# Reshaping a minibinder against a bacterial Mor-domain protein

The target was a bacterial Mor transcription activator domain-containing protein, possibly a single domain of it: MTRENGPKFADKHGANAQADPIATDKIKNSAKNGEVACAVAFQIAEELKHSPAEIGKTIDLLDFRLMKCQLGLFGYGPAKKVVKPKAPKNQQLEEAIREALVGEKLSCRDAWSIASRFKVPKMTVSAACEALEIKIKPCQLGAF

The starting design was a 65-residue minibinder: GKEEIERLFEELLELALESGNKAIYFEAKDIYEYIMEEYEEDEDDEDYAYKLAKFFARDYRRELQ

This is the structural model for those sequences.
């Protein structure tokens, strides 16, 4: 029923899903102890002209873990986020965050976009979200 | 202190620029700005900013080698 487009037709024999040995090799060569930094994953995506989602999928297929979330939400030592809550200093920043919510969450992609638009660090946006008690989801690489 | 953070990130940014790794270059620059804001604005967060700076600067340098 709900799986009619699943393994039967989208079987992993498809050229793009199975034809990423280059991405697999680059990720394997960049990983350390099965771990790949978020920034490194994005660099690989840019070099191969793959989407971040495609690289995240390849990392998942290797059973590797993402580290060093660029929003400071995960991957910093023993399972702790490193971003600290800090109220947004700019009411326009808070408004932009609230206007971008989907299902009461701010996507990682929109957090980066807001940071770029306001010319603040990405972690300034995630710190604001922590203070506002707004969850950030989904991760552009699929980690959350 | 602050001078060590500045030196570490100057070296990191230079390495990232020379290697052509745009993603790491812009991330390192982004993190540096965040860390310096934490370091300068909140005395209670100087230790937090310092630890974060050392972790990022040294770890990203490894990724570029």
């Amino acid at each position: 029923m709900t799986r009619e487009n699943g393994p039967k037709f989208a079987d992993k024999h498809g050229a793009n899903a199975q034809a990423d040995p280059i991405a697999t090799d680059k990720i394997k060569n960049s990983a350390k102890n099965g771990e790949v930094a978020c920034a490194v994953a994005f660099q690989i995506a840019e070099e191969l002209k793959h989407s971040p989602a495609e690289i995240g999928k390849t990392i998942d297929l290797l059973d590797f873990r993402l580290m060093k979330c660029q929003l400071g939400l995960f991957g910093y030592g023993p399972a702790k986020k490193v971003v600290k809550p800090k109220a947004p200093k700019n009411q326009q920043l808070e408004e932009a965050i609230r206007e971008a919510l989907v299902g009461e969450k701010l996507s990682c992609r929109d957090a980066w976009s807001i940071a770029s638009r306001f010319k603040v660090p990405k972690m300034t946006v995630s710190a604001a979200c922590e203070a506002l008690e707004i969850k950030i989801k989904p991760c552009q690489l699929g980690a959350f | 202190g602050k001078e060590e953070i500045e030196r570490l990130f100057e070296e990191l940014l230079e390495l990232a620029l020379e290697s052509g790794n745009k993603a790491i270059y812009f991330e390192a620059k982004d993190i540096y700005e965040y860390i310096m804001e934490e370091y300068e604005e909140d005395e209670d967060d100087e230790d937090y900013a310092y630890k974060l700076a050392k972790f990022f600067a040294r770890d990203y340098r490894r990724e570029l080698q």

The site included a helical patch at target A39, V40 and Q43, a lysine-rich stretch carrying K68, Y76, V82, K84, K86 and K89, and the segment from P121 to T124. The binder met it mainly with helices 2 and 3, pairing acidic side chains with lysines and laying nonpolar ones against target Y76, V82, P121 and M123.

All structures and binding effects described here were inferred by computation, not observed. Each step made one or more substitutions in the incumbent, the best design so far, and was judged against it.

## Around the target's Q43 helix and P121

Step 1 made E63R in binder helix 3, where the glutamate had grazed target S30, K32 and V40. The modelled interface deteriorated sharply, and the variant could not be placed reliably on the target. Reversing the charge near target K32 may have introduced repulsion. E63 stayed.

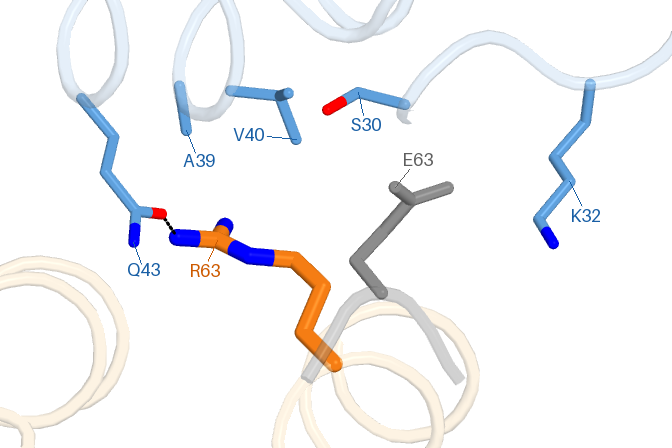
E63R, with the old side chain in gray, the new one in orange, and target S30, K32, A39, V40 and Q43 in blue. Throughout, dashed lines are the polar contacts of just the one model drawn; the text follows the consensus of the predictions, so the two can differ.

Step 2 combined E33M+Y34R in helix 2. Both original residues had rested on target P121, and Y34 also covered M123 and T124. The predicted effect was negative, and the pair was dropped. Both new side chains still met P121, and R34 kept M123, but it lost T124 and brought a positive charge close to target K86. That made the arginine the likelier culprit, although it was never tested alone.

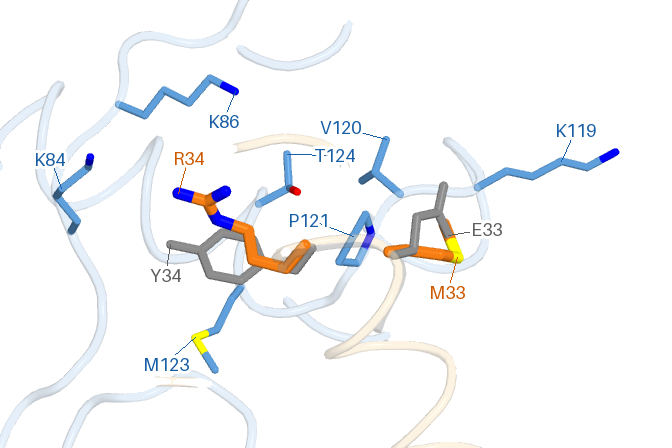
E33M+Y34R beside target K84, K86, P121, M123 and T124.

Step 3 introduced A23M near the start of helix 2, where the alanine had lain against target Q43 and hydrogen-bonded to it through the backbone. The variant was expected to be a much weaker binder and was discarded. No dependable bound arrangement emerged, perhaps because a long side chain fitted poorly where the two proteins came so close.

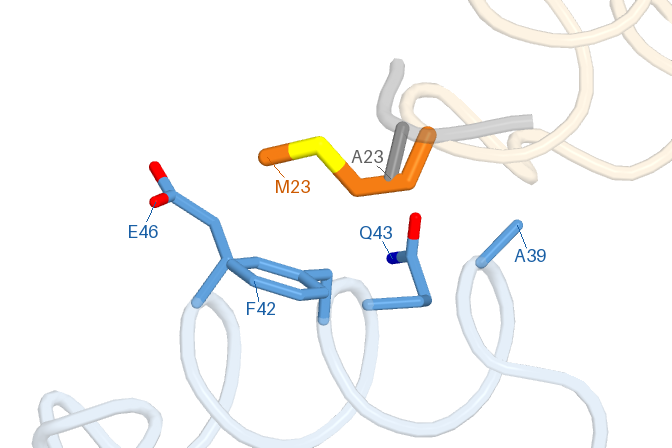
A23M with target A39, F42, Q43 and E46.

Step 4 replaced the same alanine, still set against target Q43, through A23Y. The modelled interface deteriorated, so A23 remained. The tyrosine reached target F42, Q43 and E46 and hydrogen-bonded to E46, but the backbone bond to Q43 was gone. The new bond may have partly offset the cost of bulk, which would explain why tyrosine fared less badly than methionine.

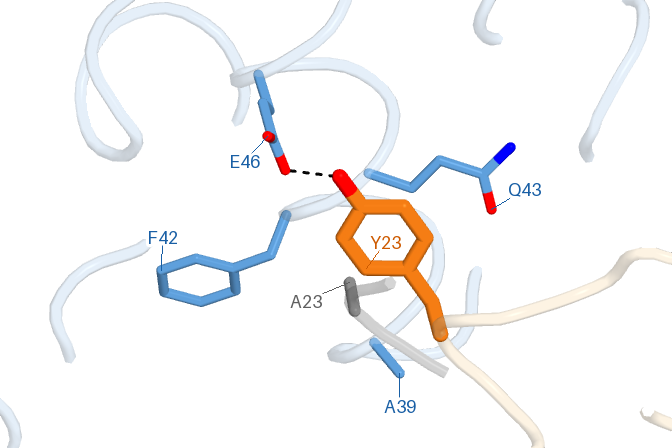
A23Y with target A39, F42, Q43 and E46.

Step 5 made D30E+F56P. D30, in helix 2, had contacted target P121 and held K122 through a salt bridge and a hydrogen bond to its backbone; F56, in helix 3, had leaned on target Y76. The predicted effect was strongly negative, and neither substitution was kept. The binder's placement became uncertain. Proline tends to break helices, and a longer acid could have upset the geometry at K122, but their shares could not be separated.

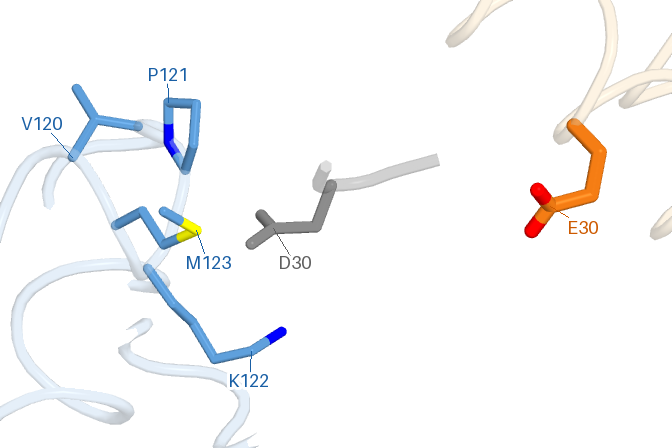
D30E, with the variant laid onto the earlier design's pose, beside target V120, P121, K122 and M123.

## The end of helix 3 and the middle of helix 2

Step 6 made R61L in helix 3, at a position with no consistent target contact. The modelled interface improved, and this variant became the incumbent. The leucine did not engage the target either. Elsewhere, binder I31 gained contact with target M123 and binder Y60 with target A37, while D30 lost its salt bridge to target K122. The benefit was presumably indirect, perhaps a shift in how the binder's helices sat together.

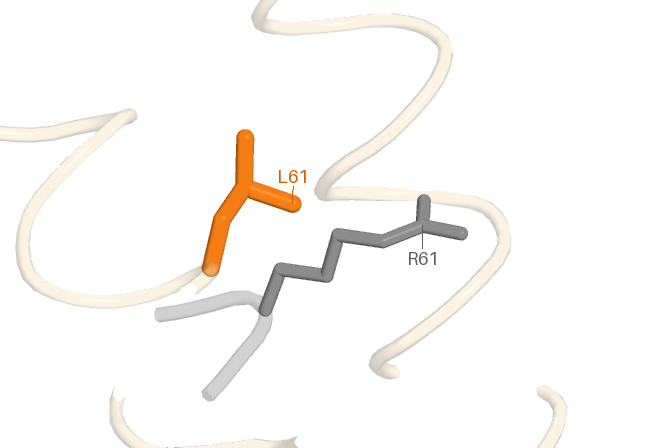
R61L, with no target residue near enough to be drawn.

Step 7 tested Y60F next door, where the tyrosine lay against target A37 and K68. A much weaker binder was expected, and Y60 was retained. Phenylalanine kept both contacts, while binder A23 lost target A39 and binder D45 gained a salt bridge to target K86. These shifts hardly explained so large a loss, though the missing hydroxyl evidently mattered to the prediction.

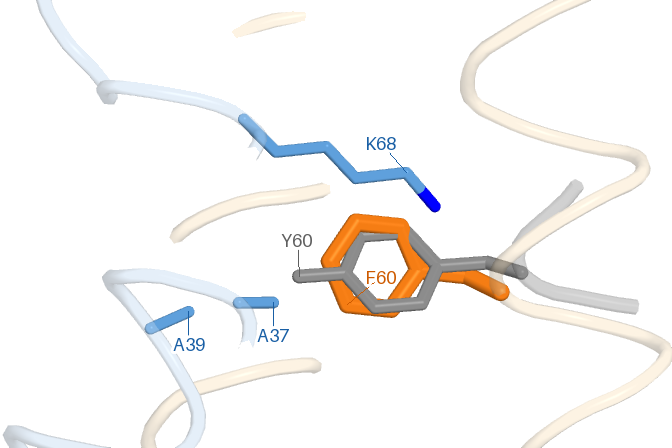
Y60F with target A37, A39 and K68.

Step 8, E33G, removed a helix 2 side chain that had rested on target P121. The predicted effect was neutral, leaving the incumbent in place. Glycine only skimmed P121, and binder E37 gained a hydrogen bond to target T124. The E33 side chain thus seemed dispensable, adding to the suspicion on Y34R in step 2.

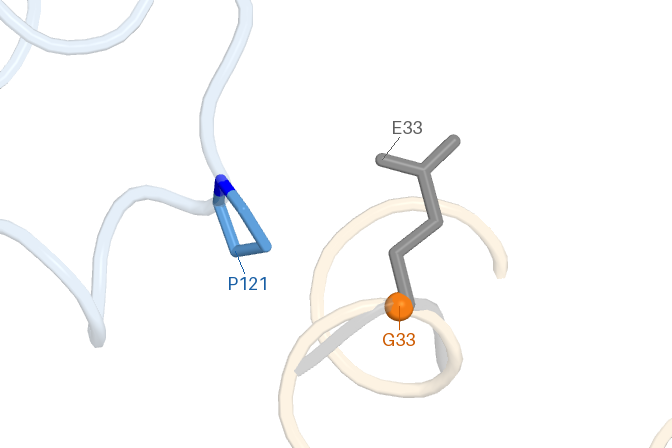
E33G beside target P121.

Step 9 combined L17A+Y60F. L17, in helix 1, had no regular partner on the target, whereas Y60 met target A37 and K68. The modelled interface deteriorated greatly, and both were reverted. A17 made no lasting contact, and F60 lay on target A37 and A39. Since Y60F alone had been very costly, it could account for this result, leaving the effect of L17A unknown.

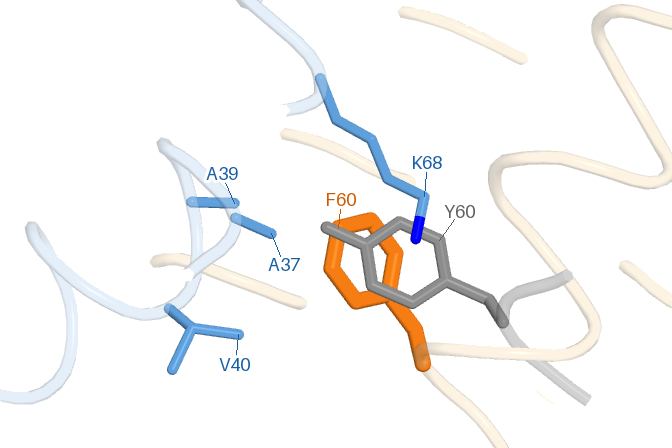
Y60F with target A37, A39, V40 and K68.

## The two ends of helix 2

Step 10 made E38L, replacing a glutamate that formed a salt bridge with target K86. Predicted binding was essentially unchanged, and the substitution was not adopted. Leucine lay along K86, whose salt bridge with binder E41 gave way to one with D45, while binder E37 engaged target P121 and T124. The cluster of acids seemed able to compensate for losing one member.

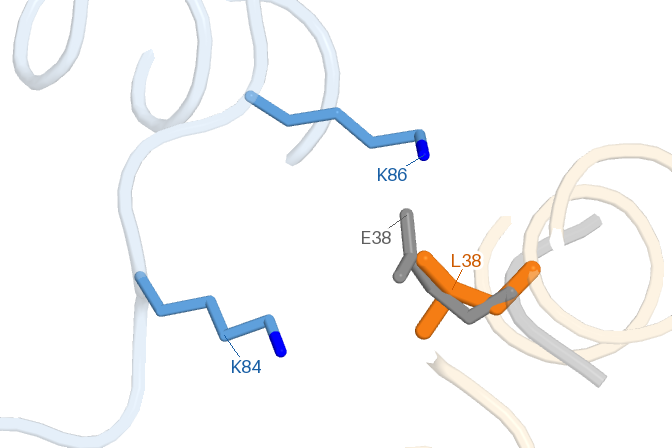
E38L with target K84 and K86.

Step 11 tried A23M in the design carrying R61L, where the alanine contacted target A39 and Q43. The predicted effect was strongly negative, and alanine stayed. Methionine reached target A39, F42, Q43 and E46, with a backbone hydrogen bond to Q43, but binder Y48 lost its hydrogen bond to the backbone of target K84. Extra bulk may have nudged the binder out of position: more local contact need not mean a better interface.

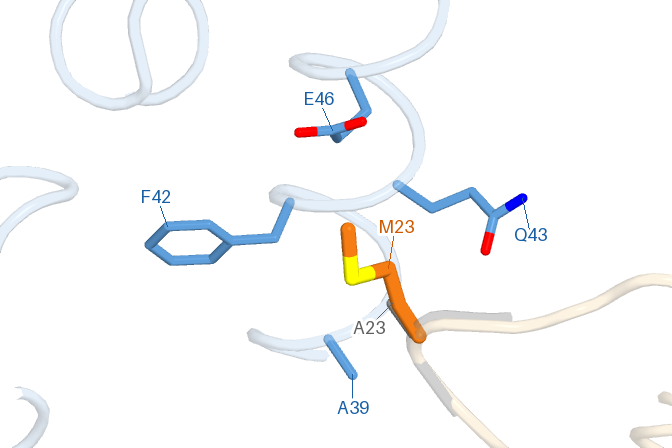
A23M beside target A39, F42, Q43 and E46.

Step 12 made K22Q at the start of helix 2, where the lysine only brushed target Q43. The modelled interface was about as good as before, so the incumbent stood. Glutamine brushed Q43 just as lightly, suggesting that this edge position contributed little in that design.

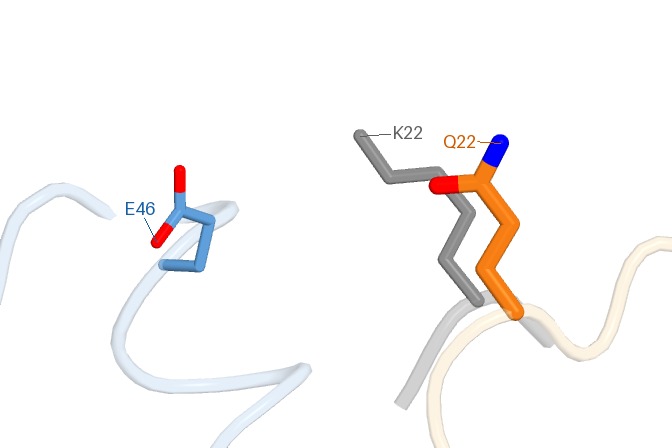
K22Q with target E46.

## The Y76 patch and the loop before helix 2

Step 13 introduced F55Y in helix 3, where the phenylalanine covered target Y76 and G77. The variant was expected to be neither a stronger nor a weaker binder, and F55 was kept. Tyrosine held on to Y76 but not G77. An aromatic ring against Y76 was probably what counted, and either residue supplied one.

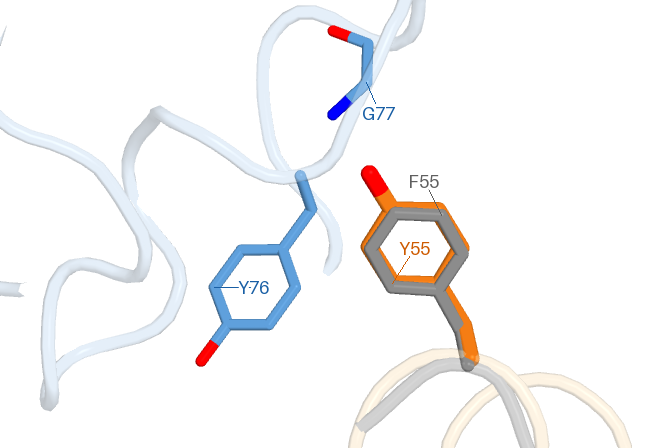
F55Y with target Y76 and G77.

Step 14 made N21V in the binder loop before helix 2, which by then had only glancing contact with target Q43. The predicted effect was negligible, and the valine was not carried forward. It too stayed at the fringe of Q43, while binder D45 gained a salt bridge to target K86. So slight a contact probably left little to gain or lose.

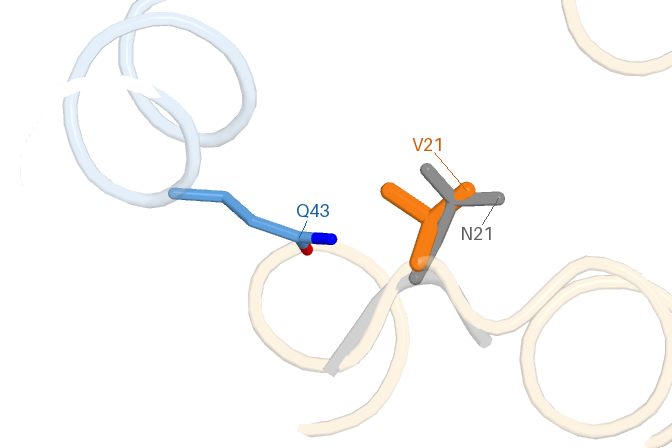
N21V beside target Q43.

Step 15 combined L12I+F56L. L12, in helix 1, had no persistent target contact, and F56 lay against target Y76. The modelled interface improved, and both substitutions entered the incumbent. I12 remained out of the interface, and L56 only grazed target K68 and Y76. Binder K22, A23 and E37 gained contacts with target Q43, V40 and P121, respectively, while binder I24 left V40 and Y60 left A37 and K68. The binder may have settled more fully onto helix 2, but neither substitution could be credited alone.

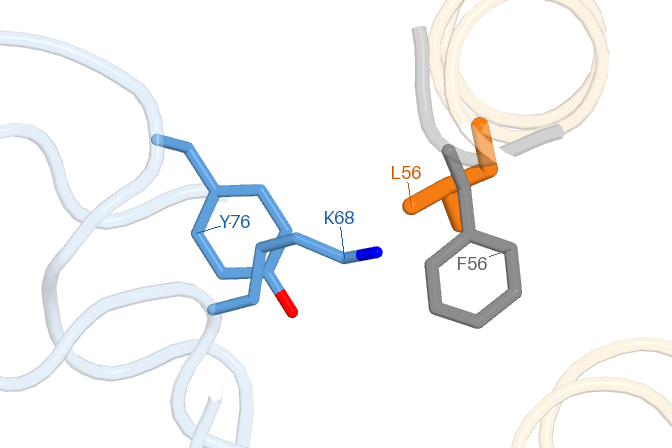
F56L with target K68 and Y76.

## The target's lysines and M123

Step 16 made D45S at the start of helix 3, where the aspartate formed a salt bridge with target K84. The variant was expected to be a stronger binder and became the incumbent. Serine hydrogen-bonded to K84, and binder E38 took over the salt bridge. A small neutral residue may have eased crowding among the binder's negative charges while leaving the lysine well paired.

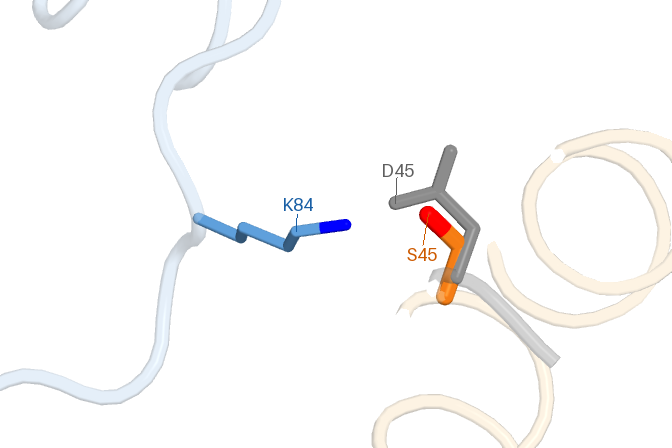
D45S beside target K84.

Step 17 made F55S+E63Q in helix 3. F55 had rested on target Y76, and E63 by then formed a salt bridge with target K32. The modelled interface deteriorated severely, and the pair was rejected. Both interactions vanished: S55 instead hydrogen-bonded to target K68, and Q63 lay on target V40. Binder E27 also lost its salt bridge to K68, and K22 and A23 gave up their recent gains. Losing the ring, the charge or both could have been responsible.

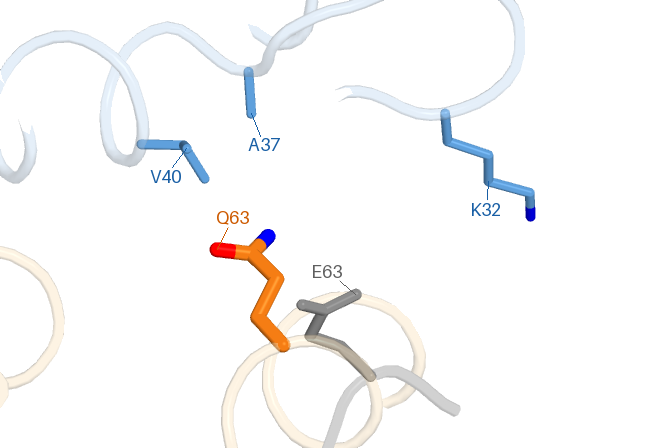
E63Q with target K32, A37 and V40.

Step 18 introduced I31Q in helix 2, where the isoleucine sat against target M123. The predicted effect was negative, so I31 stayed. Glutamine still reached M123, but binder E27 lost its salt bridge to target K68. A polar amide was probably a poorer partner for methionine than a branched hydrocarbon.

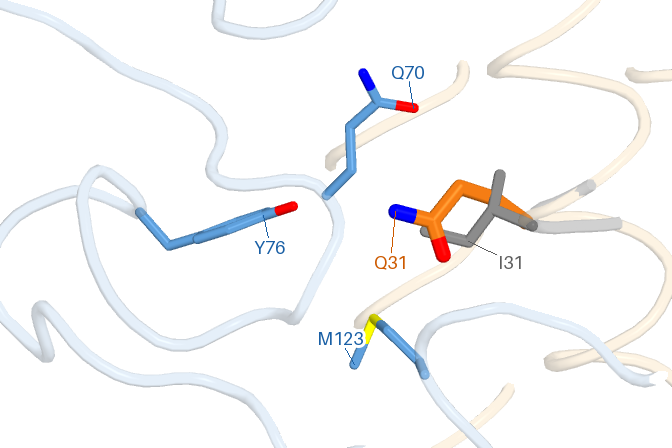
I31Q with target Q70, Y76 and M123.

## The whole interface

The best design came from step 16 and carried L12I+D45S+F56L+R61L. It was expected to be a much stronger binder than the start, and its interface was modelled with confidence.

Its sequence was: GKEEIERLFEEILELALESGNKAIYFEAKDIYEYIMEEYEEDEDSEDYAYKLAKFLARDYLRELQ

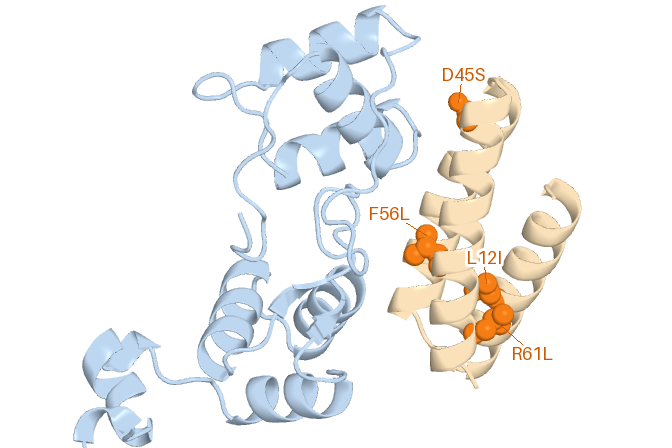
The whole final complex, with the target in pale blue, the binder in pale orange and the side chains that differ from the start as orange spheres.

The predictions favored a nonpolar centre: binder I31 against target M123, Y34 across target P121, M123 and T124, and an aromatic residue at binder position 55 against target Y76, with leucine sufficient at 56. Binder Y48 and L52, never varied, held the target loop around V82 and K84.

Around that centre, they favored acids facing lysines: binder E27 and D59 at target K68, E63 at K32, and E38 and E41 at the K84, K86 and K89 cluster. Not every acid was needed, since leucine was tolerated at binder position 38 and serine was preferred at 45. Leucine at 61 helped without steady target contact, and positions 21, 22 and 33 tolerated the single substitutions tried.

On these predictions, a binder for this target should keep a small residue at 23 and tyrosine over phenylalanine at 60, and avoid a polar amide at 31 or a positive charge at 63. Less certainly, because they came only in pairs, it should also avoid arginine at 34, serine at 55 and proline within helix 3.